# Side-chain changes in a nanobody directed at UPF0235 protein FJ288_00640

The binder covers a surface of UPF0235 protein FJ288_00640, from an unclassified member of the Planctomycetota, where strands meet helices and adjoining loops. Its centre is hydrophobic, and its rim carries charged and polar groups. All structures and binding effects described here are computed estimates that await experimental confirmation.

Target sequence: MAEIVRAHAAGAVLAVKVVPGSSRERVVGPLGERLKVAVRKPAEKGAANKAVCVLVAEALGLRHGDVEVLRGRARPEKDLLIRGVSPAEALRRLLTQPAEY

Starting nanobody (VHH): QGQLVESGGGLVQPGGSLRLSCADAGSTNAFIFKGWYRQAPGKERELVARISVLGVTEYADFVKGRFTISRDNAKSTLYLQMNSLKPEDTAMYYCAKIGGRLGGSSISYWGQGTRVTVSA

Backbone model:
């Protein structure tokens, strides 16, 4: 079982690998123990960091302020803090389709 | 947005096979679930199969192992391999993508569909 999501006192930590400067923004799929994520913003001046947090928040149905880079701000392998959601719930949102309402 | 294009439908004899494809050309894509739905004339649209970004699949009971959903993440393409087709599989088949939850709601987009006809 991949350990893409881990516990944190404020919620959960999601392990990602970020591809900056992409032509499209996507949650691509698993890559080892990380979730590959592509964003249009370049790596410079934290632009990719903000873009990845926004994309992940939207993908998980969270507010943009609920996701921030905890570790790896200067490298493609990043750990994202997801506030207010348990590790189990964060993982569930990645594994199961949301209700059809 | 909703740049989903299905292909691979057609006319096939009972017991035959078809492979459906769905290209996702959308410019921004926070949607992490994709699936196939179908609608036969006079019936409601129903789930056939779905797959999460992490590869977890779900199939409708009527599939009974005959169909396999898969995705190629590099190509942003979704597939449905359909084997042992029966006349009751005749329907328009739609690709769909489904986003995350905002306030408990989800957002979905659908393709135009590809027709599958199973008849002698």
């Amino acid at each position: 079982m991949a350990e893409i999501v881990r516990a944190h006192a404020a919620g959960a930590v999601l392990a990602v690998k970020v591809v900056p400067g992409s032509s499209r923004e996507r949650v691509v799929g698993p890559l080892g123990e990380r979730l590959k994520v592509a964003v249009r913003k370049p790596a410079e001046k934290g632009a990719a960091n903000k873009a990845v947090c926004v994309l992940v928040a939207e993908a998980l149905g969270l507010r943009h302020g609920d996701v921030e880079v905890l570790r790896g701000r200067a490298r493609p392998e990043k750990d994202l803090l997801i506030r207010g959601v348990s590790p189990a719930e964060a993982l569930r949102r990645l594994l199961t389709q949301p209700a059809e309402y | 947005q909703g740049q989903l294009v299905e292909s691979g439908g057609g006319l096939v004899q009972p017991g035959g096979s078809l492979r459906l494809s769905c290209a996702d050309a959308g410019s921004t894509n926070a949607f992490i679930f994709k699936g196939w739905y179908r609608q036969a004339p006079g019936k409601e649209r129903e789930l056939v199969a779905r797959i999460s970004v992490l590869g977890v699949t779900e199939y409708a009971d009527f599939v009974k192992g005959r169909f396999t959903i898969s995705r190629d993440n590099a190509k942003s393409t979704l597939y449905l391999q359909m084997n042992s087709l029966k006349p009751e599989d005749t329907a328009m088949y739609y690709c769909a993508k489904i986003g995350g939850r905002l306030g408990g709601s989800s957002i979905s987009y659908w393709g135009q569909g590809t027709r599958v006809t199973v008849s002698a």

Numbering is sequential along each chain and follows no antibody scheme. At the outset, the binder's CDR1 loop lies against target E25, V27, E58 and A59, CDR2 covers target P30, L35 and L95, and CDR3 reaches target Q97 and P98. Each round alters the incumbent, the best design so far.

## Round 1. N29Y/I98Y

The binder with N29Y/I98Y is predicted to underperform the incumbent by a wide margin. Binder N29 originally shares a backbone hydrogen bond with target E25, while binder I98 rests against target Q97. The variant cannot be placed reliably on the target. Either tyrosine may be too bulky, but their effects cannot be separated.

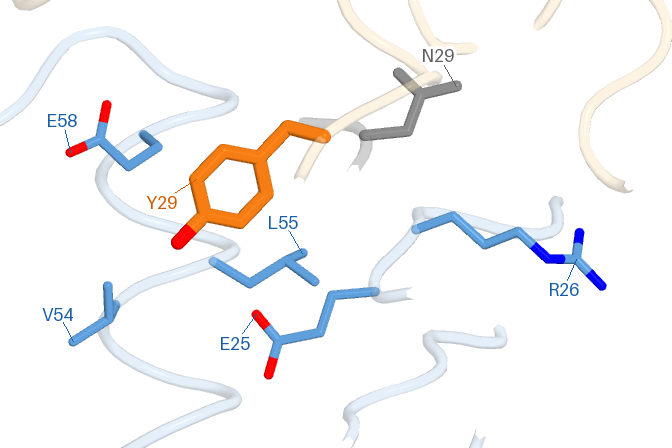
Binder change N29Y, with the old side chain gray, the new one orange, and target residues including E25, R26 and E58 blue. Only one of the repeated predictions is pictured each time, with dashes for its possible hydrogen bonds; a bond that most other predictions lack is treated as absent in the text.

## Round 2. L54V/I98Y

L54V/I98Y leaves the binder's modelled hold on the target far looser. In the incumbent, L54 nestles among target P30, L94 and L95; the variant has no dependable binding geometry. Valine may fall short of this hydrophobic patch, although I98Y, shared with round 1, could account for both losses.

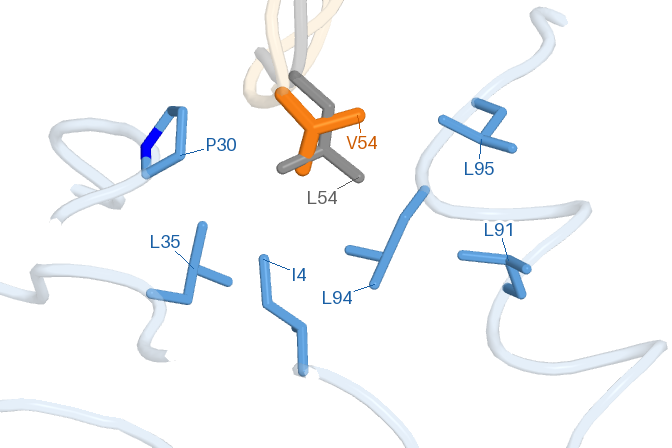
Binder change L54V with target P30, L35, L94 and L95.

## Round 3. I32L/G99K

In the model, I32L/G99K renders the binder stickier toward the target, and both changes are carried forward. Binder L32, in CDR1, keeps the isoleucine's contacts with target V27 and L94 and adds the helical residues A59 and L60. Binder K99 has no consistent partner at this stage. Leucine branches farther from the backbone and plausibly fills this nonpolar site better, though neither change is tested alone.

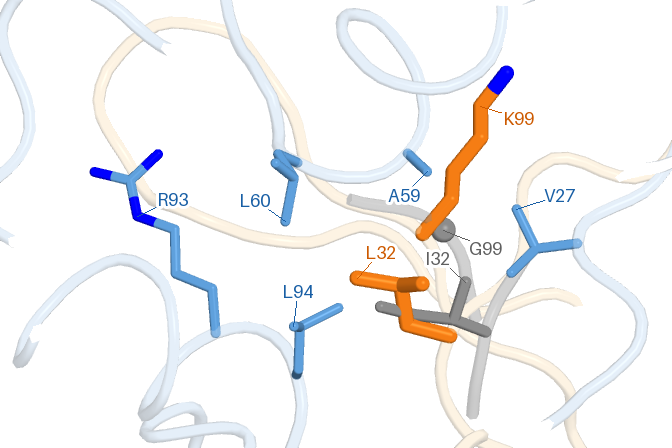
Binder changes I32L/G99K with target V27, A59, L60 and L94.

## Round 4. F33V/V53I/S108D

With F33V/V53I/S108D, predicted affinity decreases relative to the incumbent. Binder F33 spans target R93 through Q97, whereas valine reaches only T96. Binder I53 keeps target V27 but trades L35 for G29, and binder position 108 remains unengaged. Binder L102 also loses target L62 and R63. Removal of the broad aromatic face is a likely contributor.

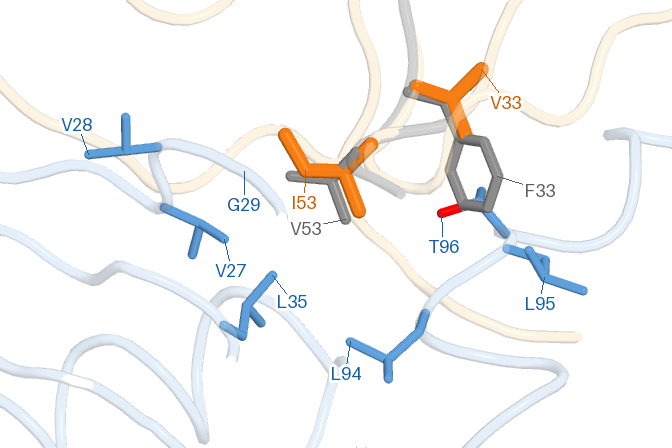
Binder changes F33V/V53I with target V27, G29, L35 and T96.

## Round 5. G55N/S105G

G55N/S105G appears favorable to computed binding, and the variant becomes the incumbent. Neither original residue has a steady partner. Binder N55 now grazes target P30, and binder G105 brushes target P98, A99 and Y101. Binder framework residue R71 also gains a hydrogen bond to the backbone of target V28, so the benefit may come indirectly from a small adjustment in fit.

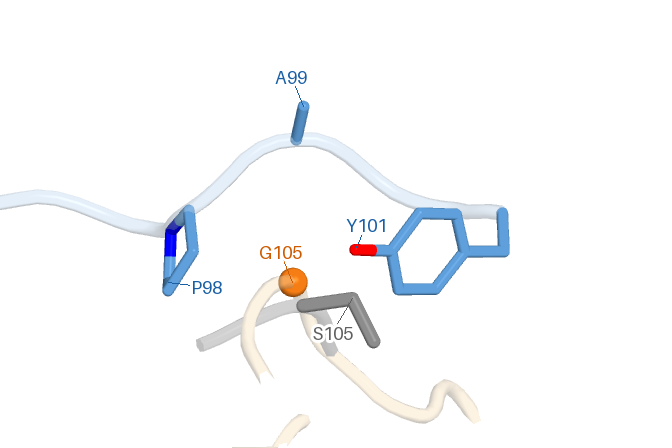
Binder change S105G with target P98, A99 and Y101.

## Round 6. A30G/V53L

The binder with A30G/V53L is expected to fall far short of the incumbent. Binder A30 sits against target E58 and A59, and binder V53 against target V27 and L35; no credible arrangement emerges once they are replaced. Glycine removes a packing methyl group and frees the backbone, while leucine may crowd the target's strands.

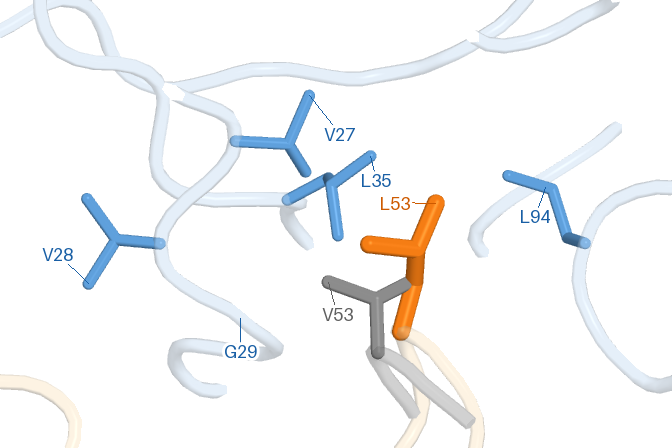
Binder change V53L with target V27, G29 and L35.

## Round 7. T28V/F31Y/T57I

T28V/F31Y/T57I tightens the predicted hold, and all three changes pass into the incumbent. Binder T28 lightly touches target E25 and R40, whereas valine skims E25 and L55, the latter a suitable neighbour for a nonpolar group. Binder positions 31 and 57 make no lasting contact before or after, and binder S76 loses its hydrogen bond to target R26. These contacts do little to explain the gain.

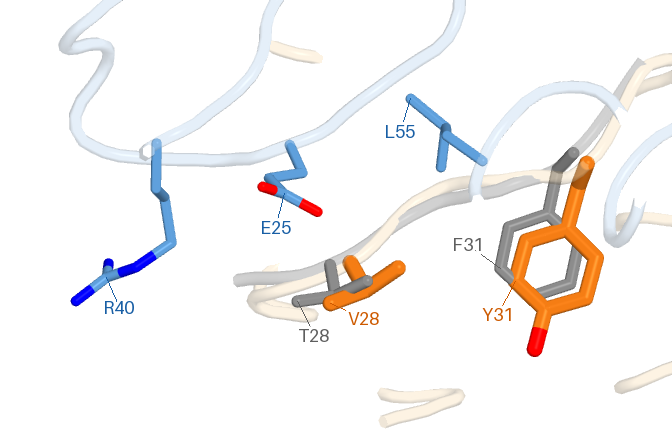
Binder changes T28V/F31Y with target E25, R40 and L55.

## Round 8. N29R/V53S

In the model, N29R/V53S renders the binder much less sticky. The incumbent's N29 pairs its backbone with those of target E25 and V27 and leans on R26, while its V53 covers target V27 and L35. The variant's placement is uncertain. Arginine may disturb the pairing, or the small, polar serine may leave hydrophobic surface poorly covered.

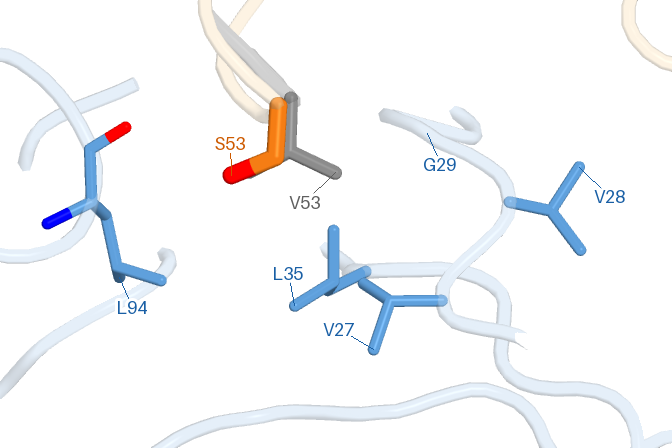
Binder change V53S, laid onto the incumbent's pose, with target V27 and L35.

## Round 9. I98L/G100V

With I98L/G100V, computed affinity drops sharply. In the incumbent's CDR3, I98 meets target Q97, and G100 shares a backbone hydrogen bond with target A59. The new contacts cannot be assigned with confidence. Glycine permits backbone angles that valine disfavors, which may matter for that bond, although the altered branching at position 98 could also contribute.

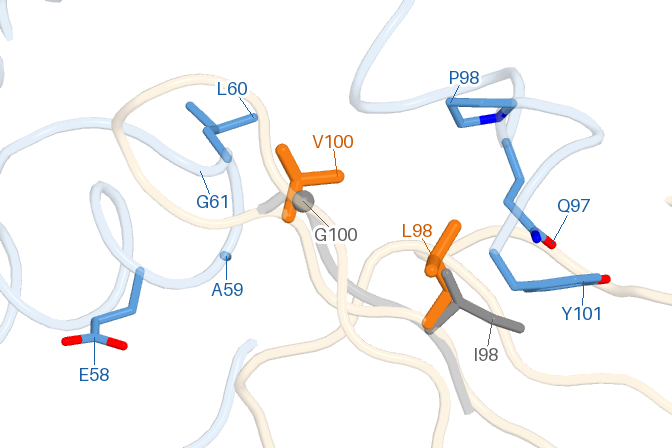
Binder changes I98L/G100V, laid onto the incumbent's pose, with target A59, L60 and Q97.

## Round 10. N29S/K99G

N29S/K99G appears strongly unfavorable to predicted binding. In the present incumbent, K99 forms a salt bridge with target E58, which glycine cannot supply. Serine could in principle keep binder N29's backbone bonds to target E25 and V27, but offers less surface to R26. With no reliable model of the new complex, either explanation remains possible.

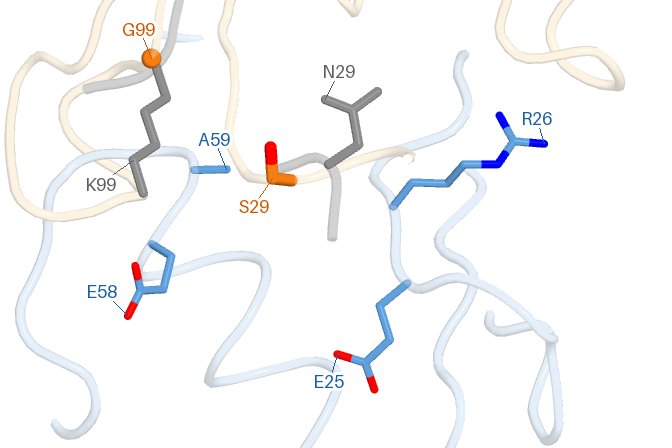
Binder changes N29S/K99G, laid onto the incumbent's pose, with target E25, R26 and E58.

## Round 11. S27T/S52E/S108G

The binder with S27T/S52E/S108G is predicted to trail the incumbent badly. Binder S27 bonds backbone to backbone with target E25, binder S52 abuts target L95, and binder S108 has no steady partner. The variant finds no convincing position. A charged glutamate beside a leucine is a plausible cost, though the other changes may alter loop shape.

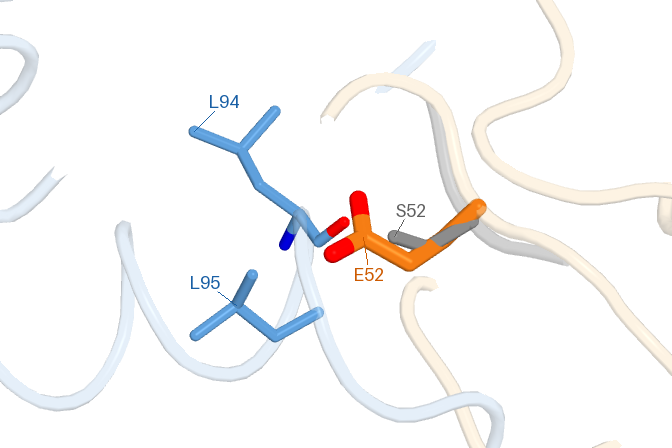
Binder change S52E, laid onto the incumbent's pose, with target L94 and L95.

## Round 12. I98Y/R101F

I98Y/R101F leaves the modelled hold much looser. Beforehand, binder I98 lies against target Q97 and binder R101 only grazes target G61; afterwards, the interface is unresolved. Tyrosine at 98 has now accompanied large losses with three different companions, which suggests that it fits poorly.

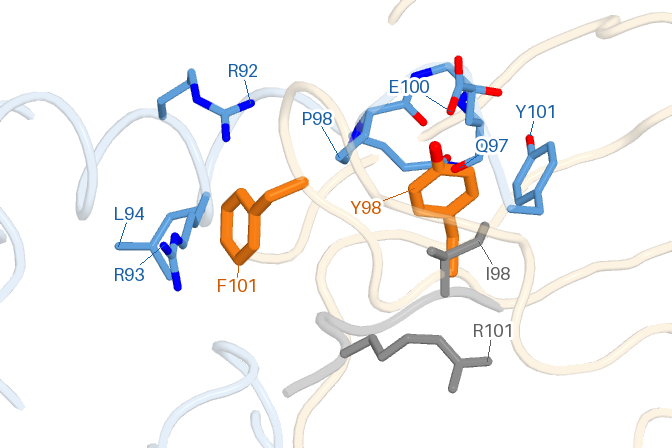
Binder changes I98Y/R101F, laid onto the incumbent's pose, with target R93, Q97, P98 and Y101.

## Round 13. V28K/R50Y

By computation, V28K/R50Y makes the binder far less sticky. Binder K28 replaces valine's light contacts with a salt bridge to target E58, while binder K99 loses its bridge to that residue, so the lysines may compete. Binder R50 packs against and hydrogen-bonds to target Q97; tyrosine instead contacts T96 and Q97 and bonds to the latter's backbone. Binder L102 also loses target R63. The new contacts apparently fail to repay those displaced.

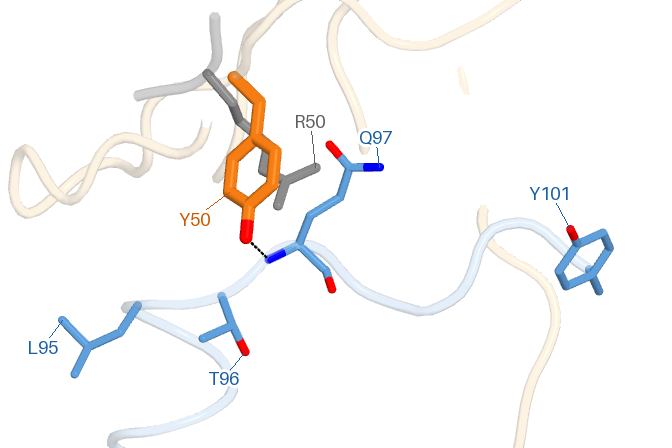
Binder change R50Y with target L95, T96, Q97 and Y101.

## Round 14. L32Y/F33N/S52W

With L32Y/F33N/S52W, predicted affinity falls steeply. Binder L32 fills the space among target V27, A59, L60 and L94, binder F33 covers target L94 through Q97, and binder S52 adjoins target L95. No trustworthy pose remains. Large rings at 32 and 52 may overfill this region, while asparagine at 33 gives up nonpolar surface.

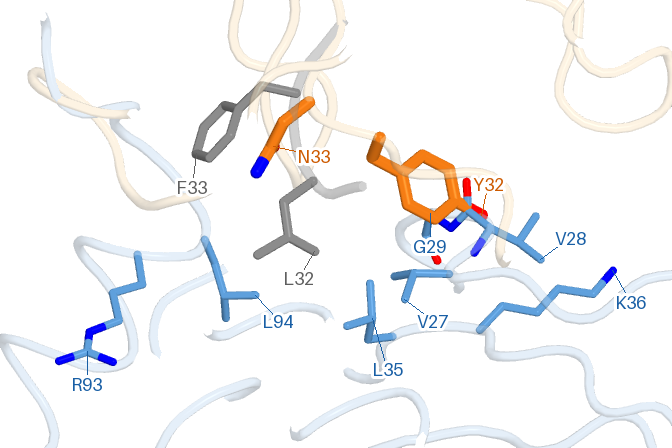
Binder changes L32Y/F33N, laid onto the incumbent's pose, with target V27, L35 and L94.

## Round 15. N29K/A30W/I98T

N29K/A30W/I98T appears highly unfavorable to modelled binding. Binder A30 fits against the target helix at L55, E58 and A59, where tryptophan probably lacks room. However, the binder residues facing target E25 to V27 and Q97 change too, and the variant cannot be positioned reliably, so the cause remains open.

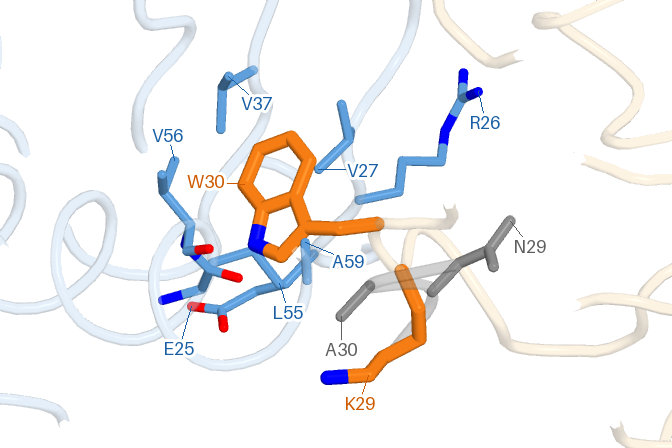
Binder changes N29K/A30W, laid onto the incumbent's pose, with target E25, V27, L55 and A59.

## Round 16. L54T/I98V

The binder with L54T/I98V is expected to bind far more weakly than the incumbent. Threonine is shorter and more polar than the leucine that meets target P30, L94 and L95, and valine shortens the side chain facing target Q97. Lost packing is a reasonable inference, although the variant's own contacts are undetermined.

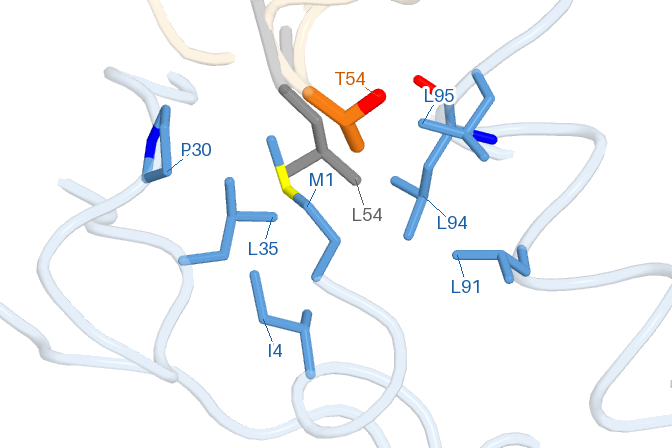
Binder change L54T, laid onto the incumbent's pose, with target P30, L94 and L95.

## The resulting design and the target's preferences

The best design is the incumbent from round 7, which carries T28V/F31Y/I32L/G55N/T57I/G99K/S105G. It is predicted to bind far better than the starting nanobody, with moderate confidence in its modelled interface.

Final sequence: QGQLVESGGGLVQPGGSLRLSCADAGSVNAYLFKGWYRQAPGKERELVARISVLNVIEYADFVKGRFTISRDNAKSTLYLQMNSLKPEDTAMYYCAKIKGRLGGGSISYWGQGTRVTVSA

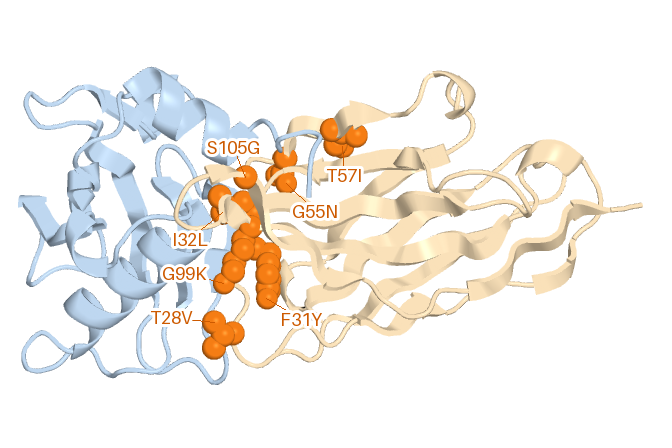
The final complex, with the target pale blue, the binder pale orange, and side chains that differ from the start as orange spheres.

The predictions favor closely fitted nonpolar side chains over the target's hydrophobic centre. On the binder, these are alanine at 30 against the helix, leucine at 32 between strand and helices, phenylalanine at 33 along target L94 to Q97, valine at 53 over target V27 and L35, and leucine at 54 beside target P30 and L95.

At the rim, they favor backbone pairing from binder S27 and N29 to the stretch from target E25 to V27, and from binder G100 to target A59. Binder K99 supplies a positive charge for target E58, binder R50 and I98 engage target Q97, and binder L102 covers target L62 and R63.

The predictions disfavor variants with large rings at binder positions 30, 32, 52 or 98, smaller or polar residues at 33, 53 or 54, a negative charge at 52, or a second lysine near target E58. Every variant that replaces N29, V53 or I98 also fares worse, even when the replacement is conservative. Because the changes always come in combination, each of these positional preferences remains an inference.